The target is a peptidyl-prolyl cis-trans isomerase from Cellvibrionales: MVICQNSAVSFQYTLTDEKGKEIGSSPEDHPLEYIHGLGKIIPGLERALEGKKVGDEVLVTVEPKDAYGEKFDHLINEVPRANFGENEKDLKVGRRFQANTDKGTVTVDIIALTDETVTVDGNHPLAGKTLTFDVKILEVREATKEEIESCSEEEDIKTKH

The starting binder is a 68-residue miniprotein: QSRSDILKELFDEIIESISSPDATFKEVEEDDIPFPPPGDSEKAVDGDYTYYLSEYNGVYYIYVFNNQ

Backbone model:
């Protein structure tokens, strides 16, 4: 069976940046699962997996427009150094923090510093990056109607009241 | 109110809250970087932009595409 629209796919991956640095990988005992053709994974990877089958190893390089997009300026903010508390002594460009807020927790990278402020970048860590995936296809089957319906749910919450 | 509108509102609130005096910051361990694809991403469309919000281990990740 090959990967096509509404295939339930299980795969493992290793992800590297354009310099060949490994950014991450799936754990061996926790492969990734998705339903193909529903936009549930980044578009460049989804296209590269079309027509592949169990046991295939796929090497694909994806530009930002087909991955996690470009950096969005509204996610770049200035924050007082004092907001970092005891971590103020550890501030350096390139350090990564979780910003805990009453609306949720987001990851930010420090991209600039002054004596009084920290410029943080709240974009996804992979925004703006060209990514290389080394993928191993573990399982391909037809998704059930229930799985497709459950996965495709982005319905208007107001109409559900 | 559509789910897209509700998600966009949450997205805007998260962005604004990062610079709040109540926000706190904890340095991330290297192994806490999430799997980037696929995600349980939810999306909101607002004008020329599509916003994606994914969640992994209680942490939100936001990425944005220009629809042009």
């Amino acid at each position: 069976m090959v990967i096509c629209q509404n295939s339930a796919v299980s795969f493992q991956y290793t992800l590297t940046d354009e310099k060949g640095k490994e950014i991450g990988s799936s754990p061996e005992d926790h492969p990734l699962e998705y339903i193909h053709g529903l936009g549930k994974i980044i578009p460049g990877l989804e296209r590269a997996l079309e027509g592949k089958k169990v046991g295939d190893e796929v090497l694909v390089t994806v530009e930002p427009k087909d991955a996690y997009g470009e950096k969005f300026d509204h996610l770049i903010n200035e924050v007082p150094r004092a907001n970092f508390g005891e971590n103020e002594k550890d501030l350096k460009v390139g350090r990564r923090f979780q910003a805990n807020t009453d609306k949720g927790t987001v990851t930010v990278d420090i991209i600039a510093l002054t004596d009084e402020t920290v410029t943080v970048d709240g974009n996804h860590p992979l925004a703006g990056k060209t990514l290389t995936f080394d993928v191993k296809i573990l399982e391909v089957r037809e998704a059930t109607k229930e799985e497709i319906e459950s996965c495709s749910e982005e319905e208007d919450i107001k109409t559900k009241h | 109110q559509s789910r897209s509108d509700i998600l966009k509102e949450l997205f805007d609130e998260i962005i604004e809250s990062i610079s709040s005096p109540d926000a706190t910051f904890k340095e991330v361990e290297e192994d806490d970087i999430p799997f980037p694809p696929p995600g349980d991403s939810e999306k909101a469309v607002d004008g020329d932009y599509t916003y994606y919000l994914s969640e992994y281990n209680g942490v939100y990740y936001i990425y944005v595409f220009n629809n042009q």

The binder's first helix and first strand meet the target around Val79, Phe84 and the stretch from Arg95 to Val108. Its fourth strand runs past target Tyr68, Phe72 and His124, and a proline-rich loop reaches toward target Tyr13 and Leu32. However plausible they look, all structures and binding effects here are computed, not measured. Mutated residues belong to the binder, and the partners they touch belong to the target.

## Candidate 1: Ile14→Leu

Ile14, in the helix, rests against target Val106. Predicted affinity following Ile14→Leu turns out about the same. Leucine keeps that contact and adds Lys103 and Gly104, so either hydrophobic shape seems to fit. The starting design remains the current lead.

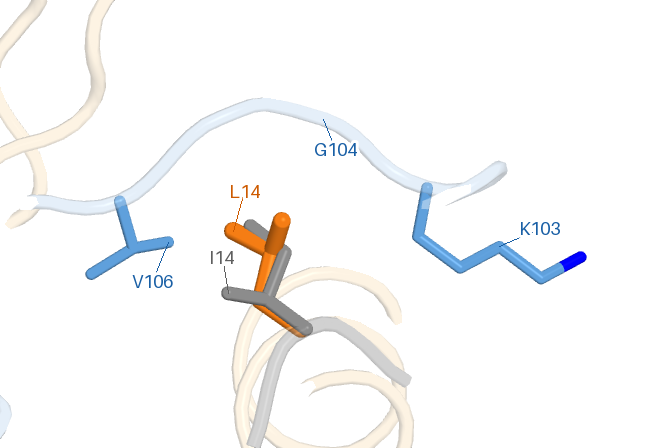
Ile14→Leu beside target Lys103, Gly104 and Val106, with the old side chain gray, the new one orange and target residues blue. Only one of the repeated predictions is pictured each time, with dashes for its possible hydrogen bonds; the text counts only contacts that most of the models share.

## Candidate 2: Ile18→Leu + Pro21→Val + Phe25→Lys + Tyr63→Thr

Ile18 touches target Val106 and Val108, Pro21 grazes Asn83, and Tyr63 lies against Tyr68 and His124. Phe25 sits among Val79, Asn83, Phe84, Phe97, Ala99 and Val108. The resulting binder is predicted to be looser than the current lead.

Leu18 switches to Leu75, Val21 picks up Val79 and Ala99, and Thr63 keeps both partners, but Lys25 only skims the pocket. Replacing a ring with a charge in such greasy surroundings is the likeliest cost, though four mutations share the result.

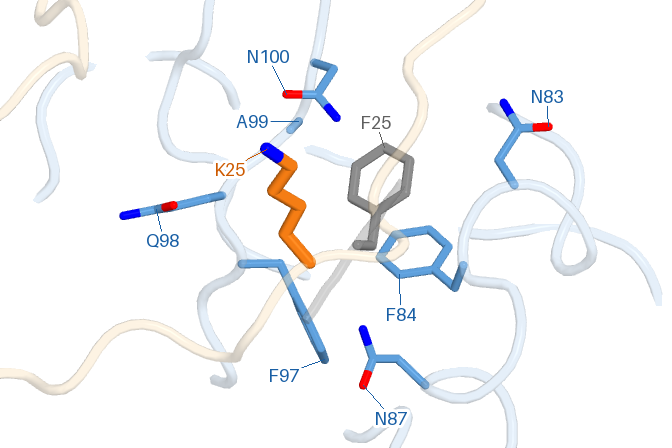
Phe25→Lys with target Phe84, Asn87, Phe97 and Ala99.

## Candidate 3: Val64→Ile

Val64, on the fourth strand, contacts target Phe72. Carrying Val64→Ile, the binder is impaired in modelled binding. Isoleucine keeps Phe72 and adds Leu75 and a backbone hydrogen bond to Glu70, so the contacts do not explain the drop. Valine stays.

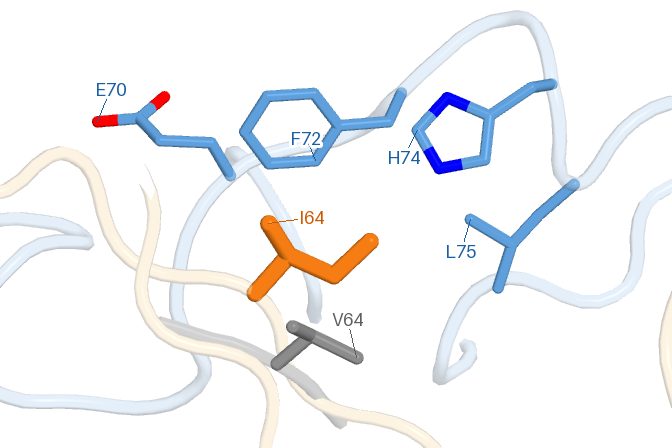
Val64→Ile near target Glu70, Phe72 and Leu75.

## Candidate 4: Glu13→Gln

Helix residue Glu13 leans on target Lys103. If Glu13→Gln is introduced, the computed verdict is no real change. Glutamine touches the same lysine, which suggests the negative charge contributes little. The current lead stands.

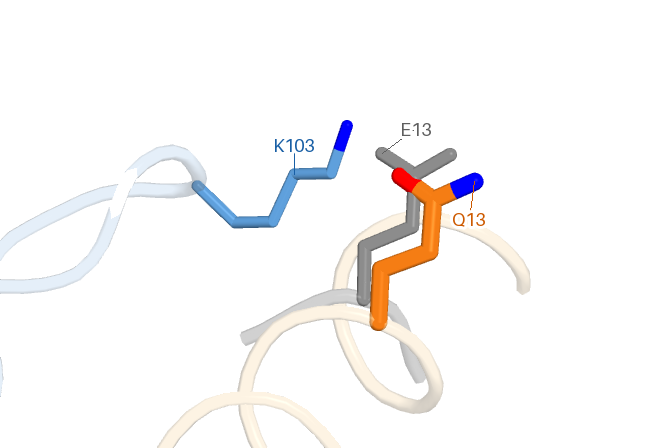
Glu13→Gln next to target Lys103.

## Candidate 5: Phe11→Met

Phe11 is in the helix and has no lasting contact with the target. Predicted affinity following Phe11→Met turns out higher, making this the current lead. Methionine has no lasting contact either. Its flexible side chain might help the helix settle against the rest of the binder, but that is a guess.

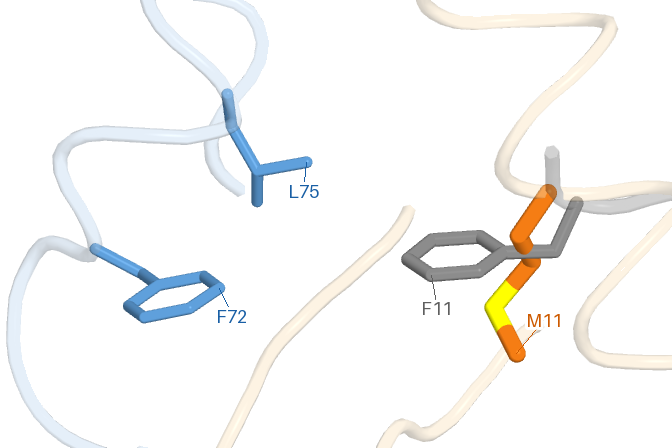
Phe11→Met, shown with target Phe72 and Leu75.

## Candidate 6: Tyr60→Pro

Tyr60, on the fourth strand, touches target Gly104 and pairs its backbone with Thr105. With proline there, the binder is expected to hold more loosely than the current lead. The pairing moves to Thr107, and binder Ser17 loses its hydrogen bond to target Thr101. Proline has no backbone NH and suits strands poorly, so it probably distorts this edge.

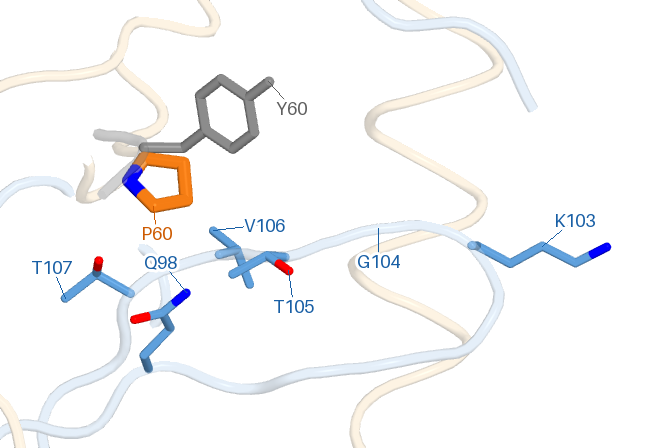
Tyr60→Pro along target Gly104, Thr105, Val106 and Thr107.

## Candidate 7: Leu10→Phe + Ile18→Ser + Glu30→Ile + Asp40→Glu

In the helix, Leu10 brushes target Lys103 and Ile18 contacts Val106. In the loop, Glu30 forms a salt bridge with Lys21, while Asp40 sits near the like-charged Glu154. Carrying all four mutations, the binder is impaired in predicted binding.

Ser18 hydrogen-bonds to Asn77 and Asn83, Ile30 rests on Arg96, and Phe10 and Glu40 make only glancing contact. Giving up hydrophobic packing at 18 and the salt bridge at 30 could each contribute.

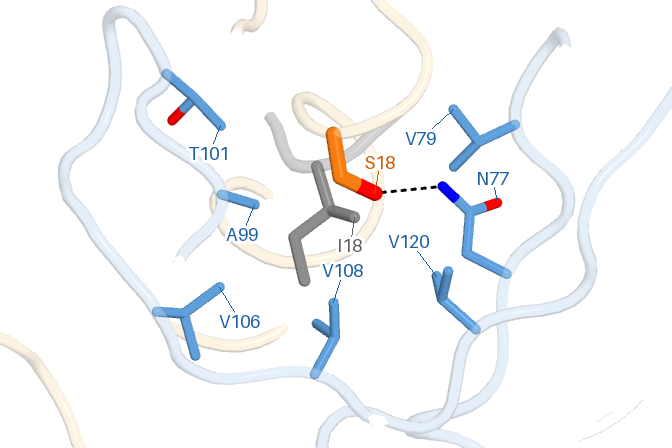
Ile18→Ser among target Asn77, Val79, Val106 and Val108.

## Candidate 8: Phe35→Tyr + Gly39→Ile + Glu42→Asp + Phe65→Leu

Loop residue Phe35 contacts target Tyr13, Leu32 and Phe133, and Gly39 just grazes Lys40. Glu42, on the second strand, has no regular partner, while Phe65, on the fourth, lies against Lys65, Tyr68 and Gly69. If these mutations are introduced, the computed verdict is improvement, and all four carry forward into the current lead.

Ile39 reaches a hydrophobic patch of target Phe11, Leu32, Tyr34 and Ile41, and Asp42 forms a salt bridge with Lys40. Tyr35 moves to Ile23 and Leu126, and Leu65 sits on Pro43 and Lys65. Filling the patch and pairing the charges are both plausible gains, but neither is tested alone.

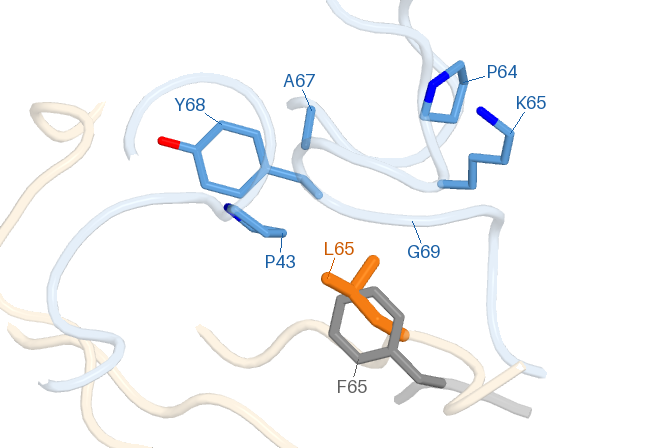
Phe65→Leu near target Pro43, Lys65, Tyr68 and Gly69.

## Candidate 9: Ser19→Ala + Ile39→Leu + Tyr51→Phe + Glu55→Ser

Ser19 skims target Glu78, Val79 and Asn83, and Ile39 fills its hydrophobic patch. On the third strand, Tyr51 touches Phe72 and Glu55 has no regular partner. Predicted affinity following these mutations turns out lower, so none is kept.

Contacts at 19, 51 and 55 change little, whereas Leu39 retains only Leu32 of four partners. The patch may need isoleucine's particular branching.

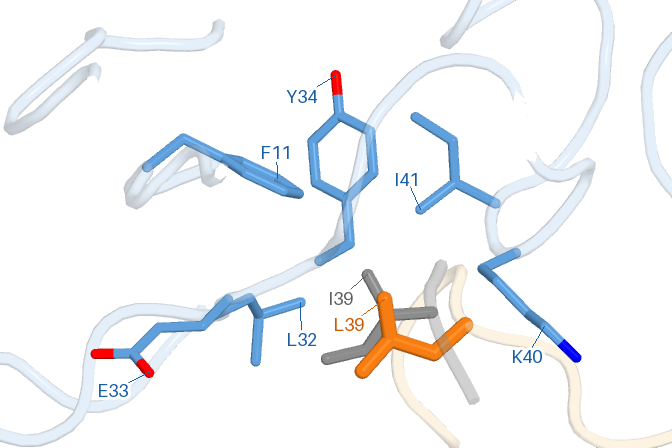
Ile39→Leu facing target Phe11, Leu32, Tyr34 and Ile41.

## Candidate 10: Thr24→Arg + Ile39→Val + Asp40→Gln + Ile62→Val

Thr24 pairs its backbone with target Asn100, as Asp40 does with Lys40 and Ile62 with His124. Ile62 also touches Leu75, and Ile39 occupies its patch. The resulting binder is predicted to be far looser than the current lead.

Gln40 and Val62 preserve their pairings, but Arg24 loses its own and Val39 reaches only Leu32. Binder Ser17 also lets go of target Thr101 and Lys103. Weakening two separate regions at once may explain the size of the drop.

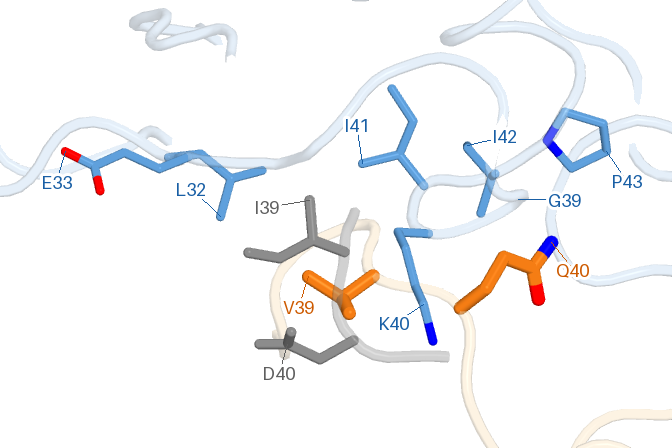
Ile39→Val + Asp40→Gln beside target Leu32, Lys40, Ile41 and Ile42.

## Candidate 11: Ile14→Leu

In the current lead, Ile14 touches target Lys103 as well as Val106. Carrying Ile14→Leu, the binder is essentially unchanged in modelled binding. Leucine again adds Gly104, apparently too marginal a contact to matter, and isoleucine stays.

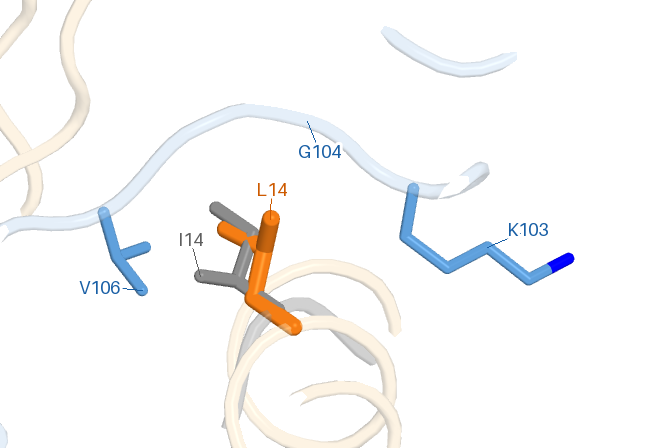
Ile14→Leu with target Lys103, Gly104 and Val106.

## Candidate 12: Leu10→Tyr

Leu10 now makes no consistent target contact. If Leu10→Tyr is introduced, the predicted verdict is no appreciable change, so the current lead holds. Tyrosine hydrogen-bonds to the backbones of Lys103 and His161 and touches Ile157. Contacts with the target's tail may be worth little because chain ends tend to be mobile.

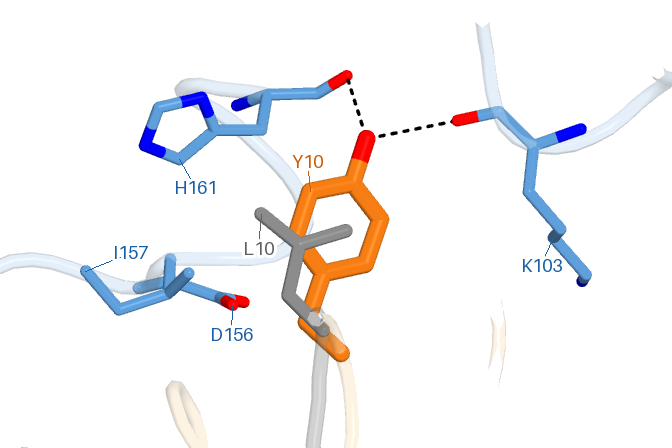
Leu10→Tyr near target Lys103, Ile157 and His161.

## Candidate 13: Tyr35→Phe + Pro36→Phe + Tyr60→Asn + Leu65→Phe

Tyr35 contacts target Ile23 and Leu126, Pro36 touches His124, Tyr60 sits at Gly104 and Thr105, and Leu65 meets Pro43 and Lys65. Computed affinity following these mutations turns out lower, and they are dropped.

The binder shifts on the target as Phe36 settles among Phe11, Tyr13, Leu32, Ile41 and Leu45. Phe35 keeps Leu126, Asn60 keeps the Thr105 pairing, and Phe65 returns to Tyr68 and Gly69. However, binder Pro37 loses Leu32, and Pro38 loses Tyr13 and its backbone bond to Ile42. The ring at 36 may simply displace neighbors that already fit.

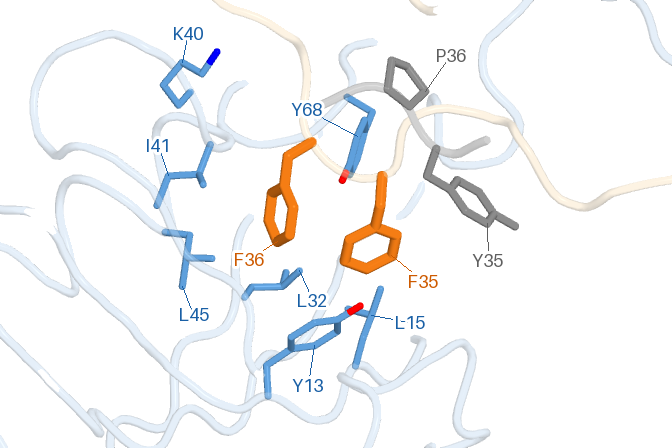
Pro36→Phe + Tyr35→Phe near target Tyr13, Leu15, Leu32 and Ile41, with the old binder laid onto the new pose.

## Candidate 14: Ser19→Gln

Ser19, in the helix, lightly touches target Glu78, Val79 and Asn83. With glutamine there, the binder is expected to be about as tight as the current lead, which stays. Gln19 hydrogen-bonds to Asn77, but binder Ile18 loses target Val108, so gain and loss may cancel.

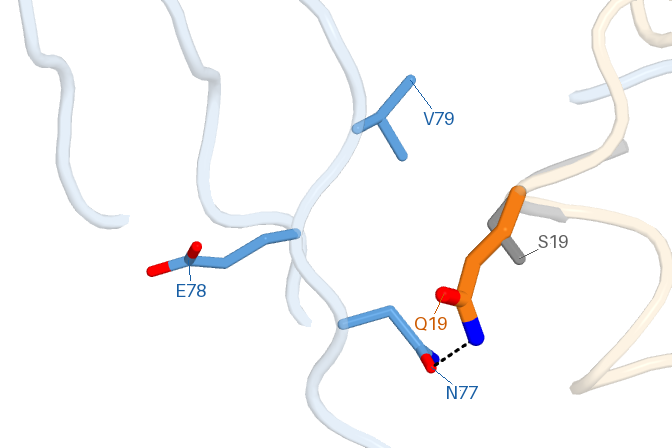
Ser19→Gln beside target Asn77, Glu78 and Val79.

## Candidate 15: Phe25→Gln

Phe25, on the first strand, fills the pocket around target Val79, Phe84, Phe97, Ala99 and Val108. Carrying Phe25→Gln, the binder is severely impaired in predicted binding. Glutamine still touches both phenylalanines and keeps a backbone hydrogen bond to Asn87, but loses the other hydrophobic partners. Binder Ser17 also releases target Thr101. This single mutation suggests that the ring anchors the whole region, consistent with the earlier lysine result.

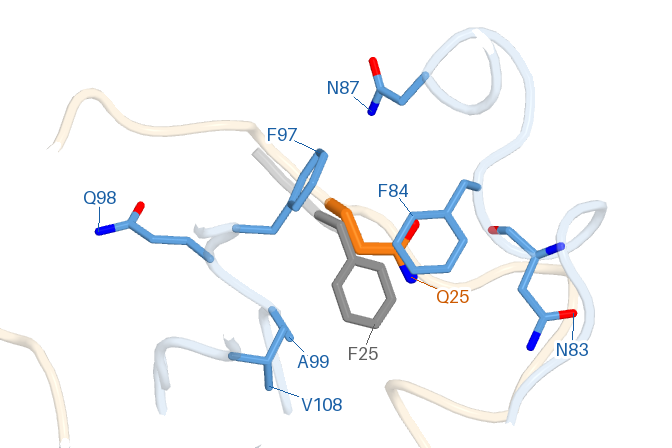
Phe25→Gln among target Phe84, Phe97, Ala99 and Val108.

## Candidate 16: Ile33→Leu

Loop residue Ile33 lies against target Arg96. If Ile33→Leu is introduced, the modelled verdict is little or no change, and isoleucine stays. Leucine makes the same contact, so branching seems unimportant here.

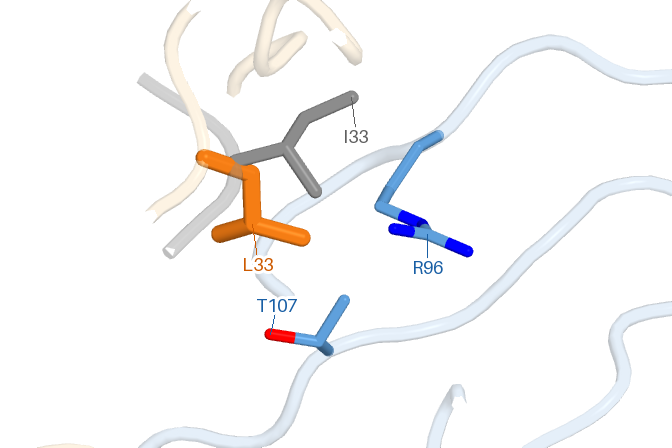
Ile33→Leu near target Arg96 and Thr107.

## The final design and the target's preferences

The best design overall is candidate 8: QSRSDILKELMDEIIESISSPDATFKEVEEDDIPYPPPIDSDKAVDGDYTYYLSEYNGVYYIYVLNNQ

It carries Phe11→Met + Phe35→Tyr + Gly39→Ile + Glu42→Asp + Phe65→Leu and is predicted to bind far better than the starting design, with a confidently modelled interface.

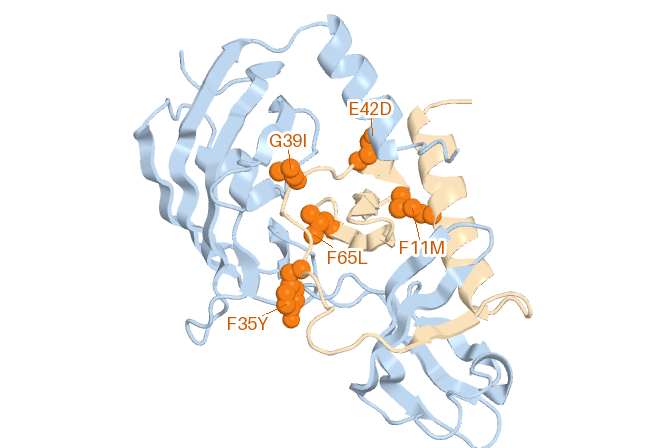
The final complex, with the target pale blue, the binder pale orange and side chains that differ from the start as orange spheres.

The predictions most clearly favor a large hydrophobic side chain, here phenylalanine, at binder position 25, in the pocket around target Phe84 and Phe97. On evidence from combined mutations, they also favor isoleucine at 18 against target Val106 and Val108, isoleucine at 39 against Leu32 and Ile41, and aspartate at 42 opposite Lys40. Methionine at 11 and valine at 64 are preferred for reasons the contacts leave open.

Binder residues 24, 26, 28, 40, 60 and 62 pair with the target backbone, and that pairing looks worth preserving. So does the bond from binder Ser17 to target Thr101, since every candidate that loses it has weaker predicted binding. Positions 10, 13, 14, 19 and 33 tolerate the single mutations tried. The models argue against polar residues at 25, proline at 60 and, more tentatively, a bulky ring at 36.